# Variants of a nanobody designed against a Pseudodesulfovibrio response regulator receiver protein

Target, the response regulator receiver protein (possibly a single domain of it): MLIVIASPRSQQLGTFLAQLKRLKGCELVFAPTASATLEIVRTGAPAFAIIDEGLPDADPLKLVTDIMMVNAMVNTAVVSPLTDEEFHEASEGLGILAAIPPTPDEEDGKRIAEIFSRFV

Starting binder, a nanobody (VHH): QWQLVESGGGLVQAGGSLRLSCTASGFTISNLNMGWYRQTAGNEREWVAFITLLGFTGYADSVEGRFTISRDNAKNTVYLQMNSLKPEDTAVYYCAAKVVGSPDLPGGIYWGQGTPVTVSS

The two are predicted to dock like this:
Amino acid sequence: MLIVIASPRSQQLGTFLAQLKRLKGCELVFAPTASATLEIVRTGAPAFAIIDEGLPDADPLKLVTDIMMVNAMVNTAVVSPLTDEEFHEASEGLGILAAIPPTPDEEDGKRIAEIFSRFV
Amino acid sequence: QWQLVESGGGLVQAGGSLRLSCTASGFTISNLNMGWYRQTAGNEREWVAFITLLGFTGYADSVEGRFTISRDNAKNTVYLQMNSLKPEDTAVYYCAAKVVGSPDLPGGIYWGQGTPVTVSS
Repeated sequence: MLIVIASPRSQQLGTFLAQLKRLKGCELVFAPTASATLEIVRTGAPAFAIIDEGLPDADPLKLVTDIMMVNAMVNTAVVSPLTDEEFHEASEGLGILAAIPPTPDEEDGKRIAEIFSRFV
Repeated sequence: QWQLVESGGGLVQAGGSLRLSCTASGFTISNLNMGWYRQTAGNEREWVAFITLLGFTGYADSVEGRFTISRDNAKNTVYLQMNSLKPEDTAVYYCAAKVVGSPDLPGGIYWGQGTPVTVSS
């Protein structure tokens, strides 16, 4: 399965991303911009997209909306400083599976992998 | 217990048409995004089409203009009308439901068992 990592800083996420590779058949594809992310969504039909802060060409919630318009079956998780509960309220209706803290650790990676395992 | 059951597959000549159905039991699809996927031997499942709970649709480039996804919520069923079929459309076709979790039904993507389609030249 394909997971697109939409992030300007993917090299800083190594500990977190290592936990996602526990998902059977997982392949990570990296996109440094929202534009690159949308092209991967269109051509690769990824099962998941992880959307970081700091993309140069869209804010995270805008990118979620754009992804849904290209392929509504793609599952999203978004980096945010909000708690899961606060993020859920702020992103209500967008179908986002989870919030990820801005400096995600190994435990965050395990949590996200568990959530994603239900959507494979 | 939940179930997604695809039907309508079979053997058809190139240029022909088939209509696939996917009926859900044990849960309601009216509030769910639904999709069709296909798989050939030795390859990963390939996305074909989606339909949202509001009826918006989208298609893979390889099928756009030839395939139409639709839903009938009263029958708890999603359809894939496949026109102008080509030999490269030969695959097992799978229905998928993107389910929001509840105490009785865990959140996730839920797959049918598949219906085979063979398009001969």

The site centres on the target loop from Asn71 to Val74, together with Arg118, Phe119 and Val120, where a helix runs into the C terminus. In the starting binder, Asn33 (CDR1), Phe50 (CDR2) and Lys98 (CDR3) meet the loop, framework Trp47 rests against target Ala45 and Asn71, and Ile109 (CDR3) meets the C-terminal segment. Numbering is sequential along each chain and follows no antibody scheme.

All structures and outcomes described here are computed, and none rests on a binding measurement. Each trial edits the best design so far, called the template, and is compared with it.

Trial 1. The binder is changed by editing phenylalanine 50 to glutamine, and a large impairment of binding is predicted. Phe50 lies against target Val70, Asn71, Ala72 and Met73, whereas the variant cannot be placed reliably on the target. A flexible, polar amide is probably a poor substitute for the ring that covers this stretch.

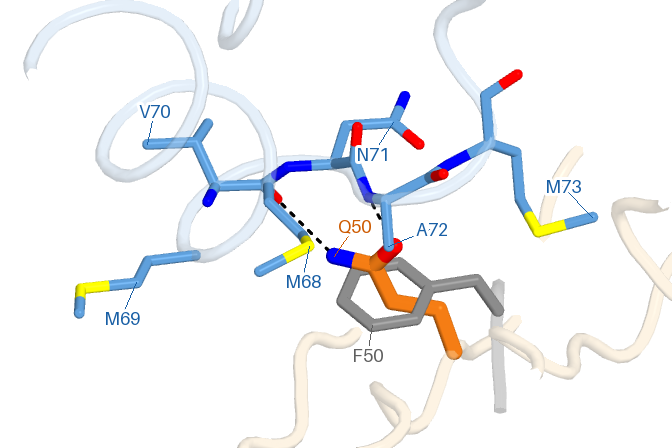
Phenylalanine 50 to glutamine, with the old side chain in gray, the new one in orange and target residues Met68 to Met73 in blue. The close-ups each come from a single predicted structure, whose polar contacts are dashed; the text goes by what most predictions agree on, which may be fewer bonds.

Trial 2. Editing glycine 108 to aspartate should make binding much weaker. Gly108, in CDR3, only grazes target Arg118 and Phe119, and the variant has no dependable bound model. Although an acid might be expected to pair with the arginine, the position may lack room for a side chain or need the backbone freedom of glycine.

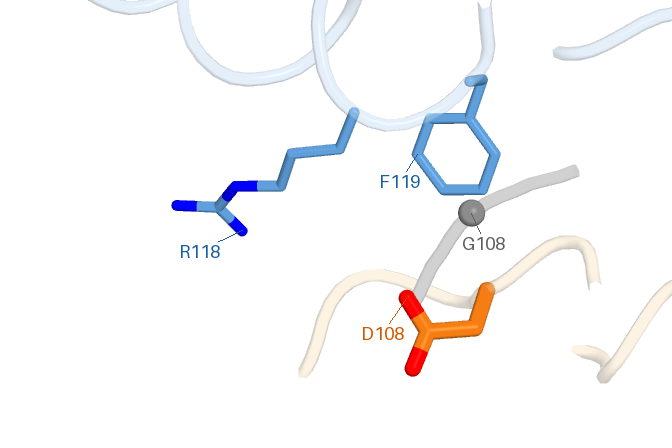
Glycine 108 to aspartate, beside target Arg118 and Phe119.

Trial 3. Once the edit of glycine 35 to lysine is in the sequence, predicted affinity is far lower. Gly35, in CDR1, makes marginal contact with target Met73. No clear binding mode emerges with lysine, whose long, charged side chain plausibly intrudes on the space that the methionine occupies.

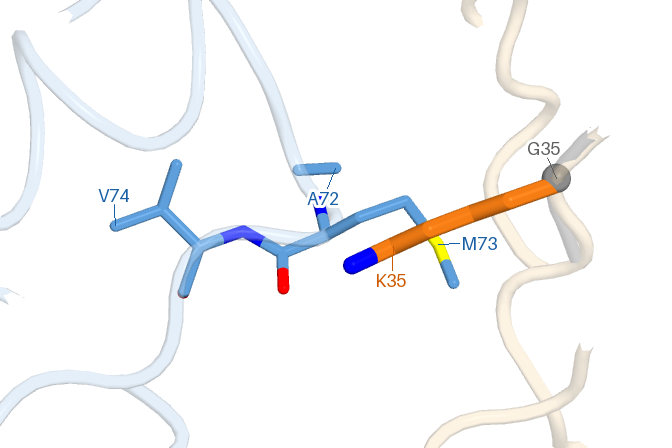
Glycine 35 to lysine, overlaid on the template's pose, with target Ala72, Met73 and Val74.

Trial 4. For the glycine 108 to leucine variant, the modelled interface binds much worse. The light contact of Gly108 with target Arg118 and Phe119 gives way to an uncertain placement of the whole binder. Since an acidic and a hydrophobic residue fare alike, size or backbone geometry is a likelier cause than charge.

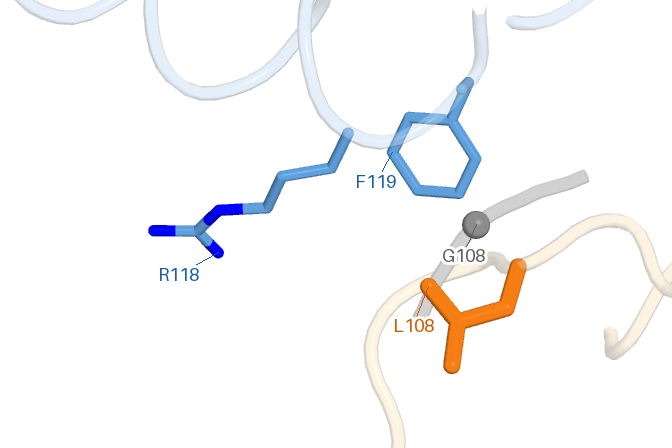
Glycine 108 to leucine, beside target Arg118 and Phe119.

Trial 5. According to the prediction, the asparagine 33 to arginine variant binds far worse than the template. Asn33 hydrogen bonds to the backbone of target Ala72, and no convincing complex forms after the edit. Arginine can also donate hydrogen bonds, but it is probably too long to do so at such close range.

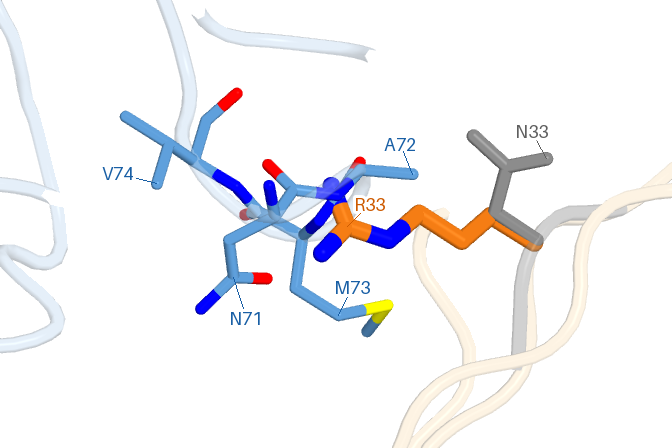
Asparagine 33 to arginine, overlaid on the template's pose, with target Asn71 to Val74.

Trial 6. The edit is isoleucine 109 to methionine, and predicted affinity improves. Ile109 sits against target Phe119 and Val120 and forms a main-chain hydrogen bond with the backbone of Arg118. Met109 keeps that bond and the Phe119 contact, but exchanges Val120 for Met73. Its longer, unbranched side chain appears to bridge the nonpolar surfaces of the loop and the helix. This variant becomes the template.

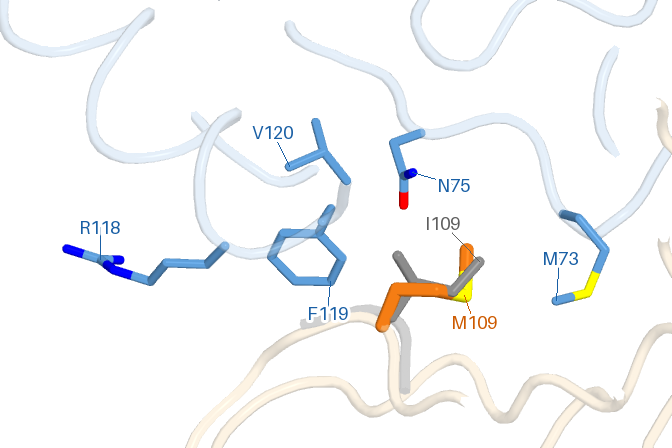
Isoleucine 109 to methionine, with target Met73, Asn75 and Arg118 to Val120.

Trial 7. The binder is changed by editing glycine 35 to valine, and the computed result is a severe impairment of binding. Gly35 just reaches target Met73, while the variant finds no well-defined position. Valine would ordinarily suit a methionine neighbour, so the difficulty seems to be one of space.

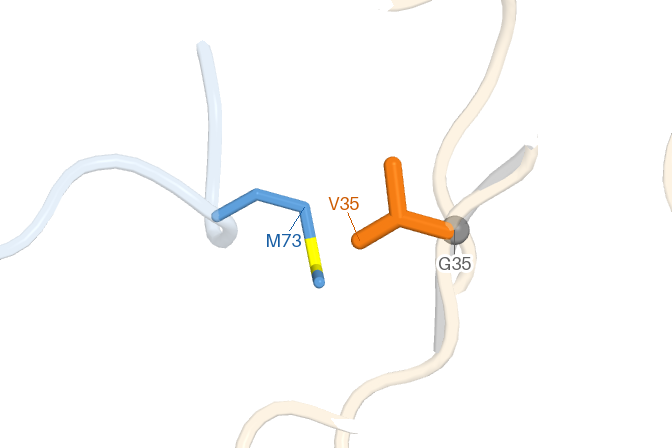
Glycine 35 to valine, overlaid on the template's pose, with target Met73.

Trial 8. Editing phenylalanine 50 to histidine should leave binding about the same. His50 retains the contacts with target Asn71, Ala72 and Met73, loses Val70 and adds a hydrogen bond to the Ala72 backbone. Binder Trp47 also gains a hydrogen bond to Asn71 and contact with Met73. These gains may offset the smaller ring's reduced coverage. The template keeps Phe50.

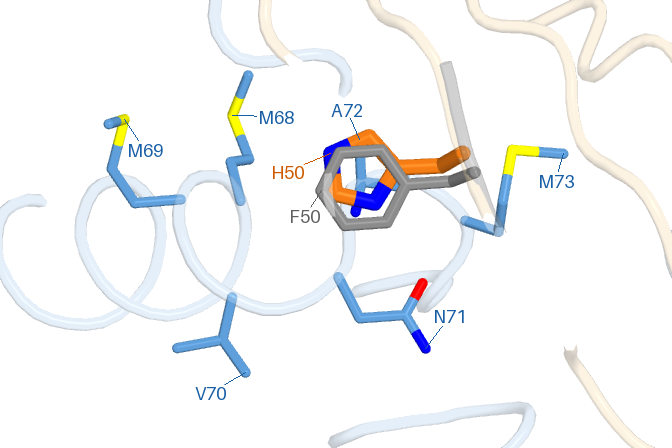
Phenylalanine 50 to histidine, with target Met68 to Met73.

Trial 9. Once phenylalanine 50 is changed to tyrosine, affinity is expected to be much lower. The packing of Phe50 along target Val70 to Met73 is replaced by no trustworthy arrangement. Tyrosine differs only by a hydroxyl, which suggests that the ring's tip has no room or no partner for this group.

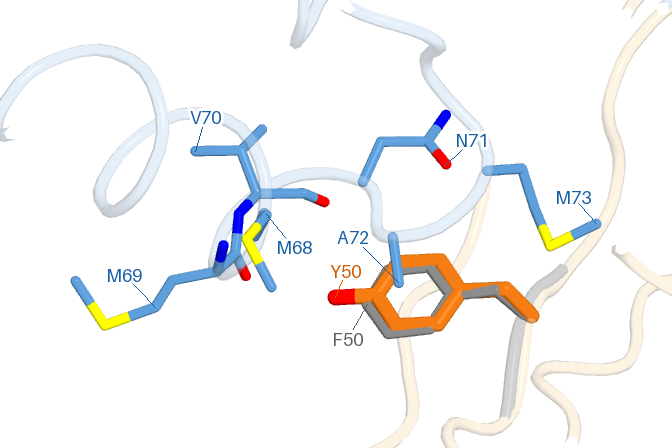
Phenylalanine 50 to tyrosine, overlaid on the template's pose, with target Met68 to Met73.

Trial 10. For the lysine 98 to leucine variant, the interface is predicted to bind far worse. Lys98 hydrogen bonds to the backbone of target Ala72 and Val74 and lies alongside Met73. The variant's contacts cannot be assigned with confidence. Leucine offers hydrocarbon surface but no side-chain donor, so loss of the bonds to the loop is a likely cause.

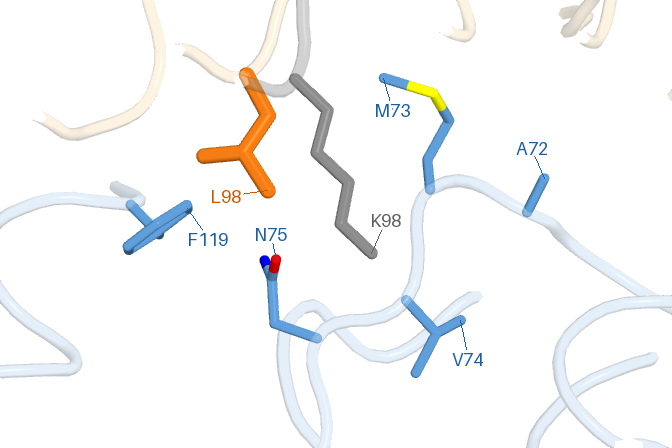
Lysine 98 to leucine, overlaid on the template's pose, with target Ala72 to Asn75 and Phe119.

Trial 11. According to the prediction, the methionine 109 to aspartate variant binds much worse than the template. Met109 contacts target Met73 and Phe119 and pairs with the Arg118 backbone, whereas the variant has no settled orientation. A short carboxylate would presumably pay heavily for shedding water between these nonpolar side chains.

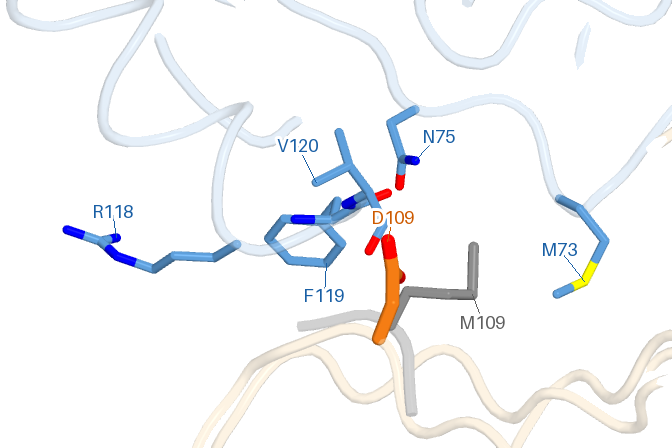
Methionine 109 to aspartate, overlaid on the template's pose, with target Met73, Asn75 and Arg118 to Val120.

Trial 12. The edit is phenylalanine 50 to leucine, and computed affinity worsens greatly. Phe50 spans target Val70 to Met73, but leucine yields no reliable complex. Hydrophobicity alone therefore seems insufficient, and a branched side chain may fit the loop less well than a flat ring.

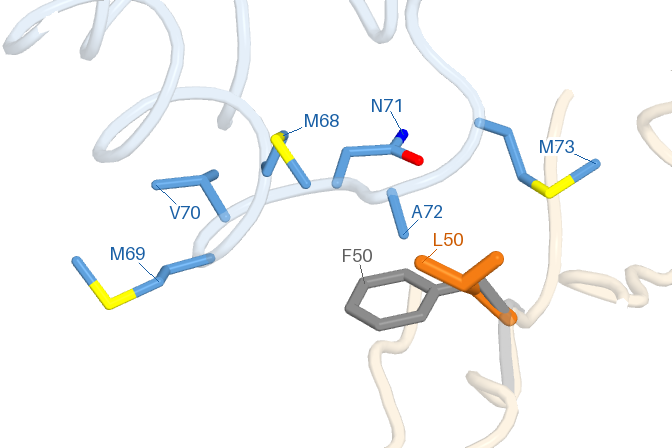
Phenylalanine 50 to leucine, overlaid on the template's pose, with target Met68 to Met73.

Trial 13. The binder is changed by editing glycine 101 to threonine, and enhanced binding is predicted. Neither residue at this CDR3 position makes persistent contact with the target, but the adjacent binder Val100 now rests against target Leu97. The effect appears indirect, perhaps because threonine restricts CDR3 to a shape that presents Val100. This variant, which carries both Met109 and Thr101, becomes the template.

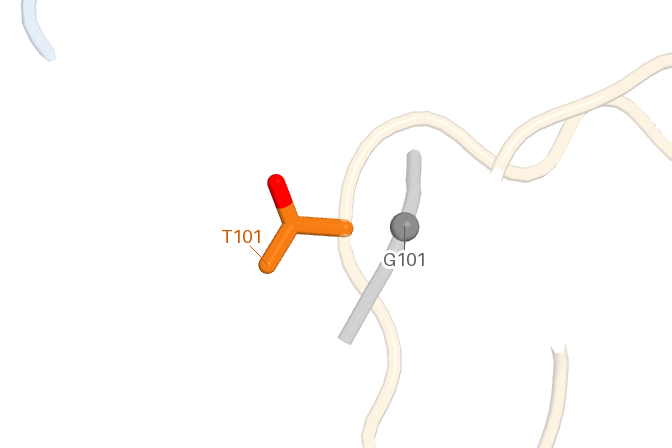
Glycine 101 to threonine, with no target residue near enough to be drawn.

Trial 14. Editing phenylalanine 50 to methionine should make little difference to binding. Met50 gives up target Val70 but still covers Asn71, Ala72 and Met73, and binder Asn33 gains packing against Ala72. Being nonpolar, unbranched and flexible, methionine may follow this surface in a way that leucine and glutamine cannot. The template again keeps Phe50.

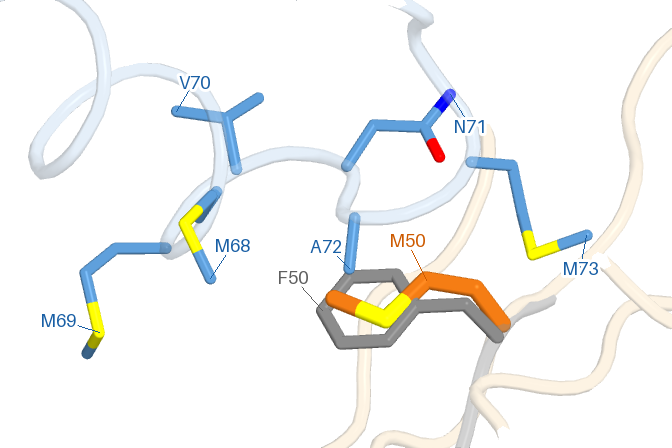
Phenylalanine 50 to methionine, with target Met68 to Met73.

Trial 15. Once valine 99 is changed to alanine, predicted affinity is essentially unchanged. Either residue at this CDR3 position only brushes target Phe119, so the extra methyl groups of valine seem to contribute little. The edit is not carried forward.

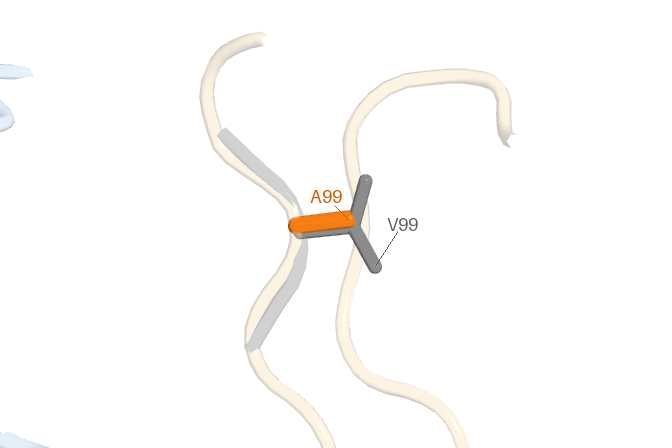
Valine 99 to alanine, with no target residue near enough to be drawn.

Trial 16. For the methionine 109 to valine variant, the modelled interface binds worse. Val109 preserves the backbone bond with target Arg118 and the contact with Phe119, but no longer reaches Met73. Binder Lys98 gains a hydrogen bond to target Asn75, which apparently does not compensate. As with isoleucine, a shorter, branched side chain seems unable to bridge the site, and Met109 stays.

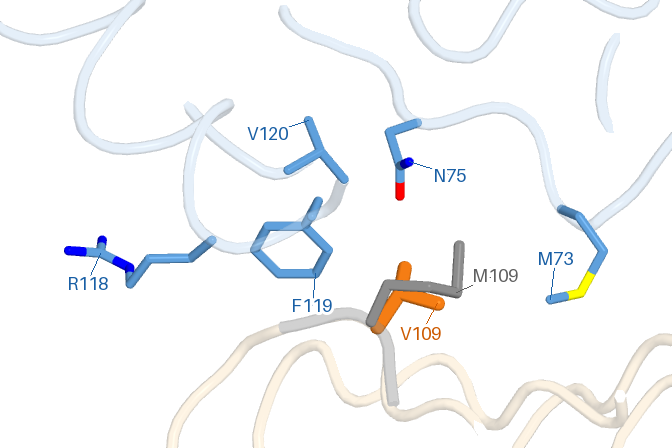
Methionine 109 to valine, with target Met73, Asn75 and Arg118 to Val120.

Trial 17. According to the prediction, the glycine 35 to tyrosine variant binds far worse than the template. Gly35 lies at the edge of contact with target Met73, and with tyrosine the binder's placement is unresolved. Charged, aliphatic and aromatic replacements thus behave alike, consistent with a space that must stay open.

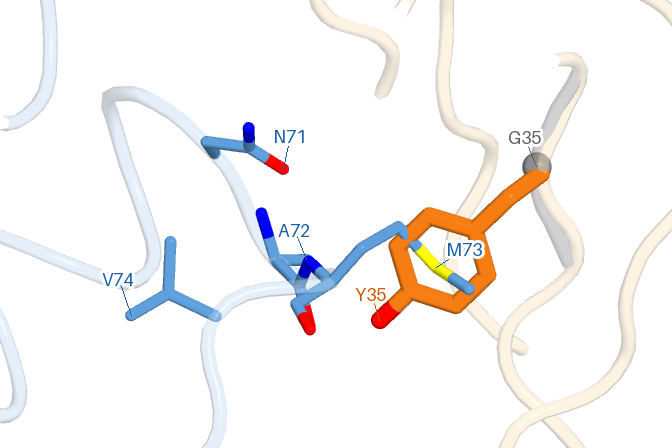
Glycine 35 to tyrosine, overlaid on the template's pose, with target Asn71 to Val74.

The best design of the series combines isoleucine 109 to methionine with glycine 101 to threonine: QWQLVESGGGLVQAGGSLRLSCTASGFTISNLNMGWYRQTAGNEREWVAFITLLGFTGYADSVEGRFTISRDNAKNTVYLQMNSLKPEDTAVYYCAAKVVTSPDLPGGMYWGQGTPVTVSS

It is predicted to bind far better than the starting design, and its interface is modelled with confidence. Binder Phe50 and Lys98 hold the central loop, Met109 links it to the C-terminal helix, and Val100 lies against target Gly95 and Leu97. The binder's framework also takes part. Tyr37 contacts target Met73, Trp47 contacts Ala45 and Asn71, and Glu44 and Trp111 hydrogen bond to the target backbone at Met1 and Val120, respectively. Neither Val100 nor these framework residues are edited in any trial, so their individual importance is untested.

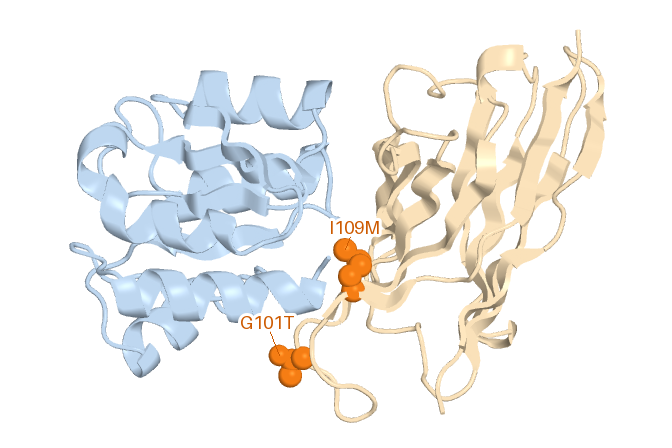
The whole final complex, with the target in pale blue, the binder in pale orange and the side chains that differ from the start, Thr101 and Met109, as orange spheres.

Against this target, the predictions favor a binder that surrounds Met73 with closely fitted side chains and hydrogen bonds to the backbone on either side of it. Binder position 98 is best served by the long donor side chain of lysine, and position 33 by the compact amide of asparagine. Position 50 accepts phenylalanine, histidine or methionine to cover the loop, while position 109 prefers methionine, which reaches both target Met73 and Phe119. Threonine is favored over glycine at 101, probably through its influence on CDR3, and position 99 tolerates alanine as well as valine.

The predictions also favor keeping glycine at binder positions 35 and 108, where every replacement tried is very costly. They argue against arginine at 33, leucine at 98, aspartate or a short, branched side chain at 109, and glutamine, leucine or tyrosine at 50, where shape appears to matter as much as polarity.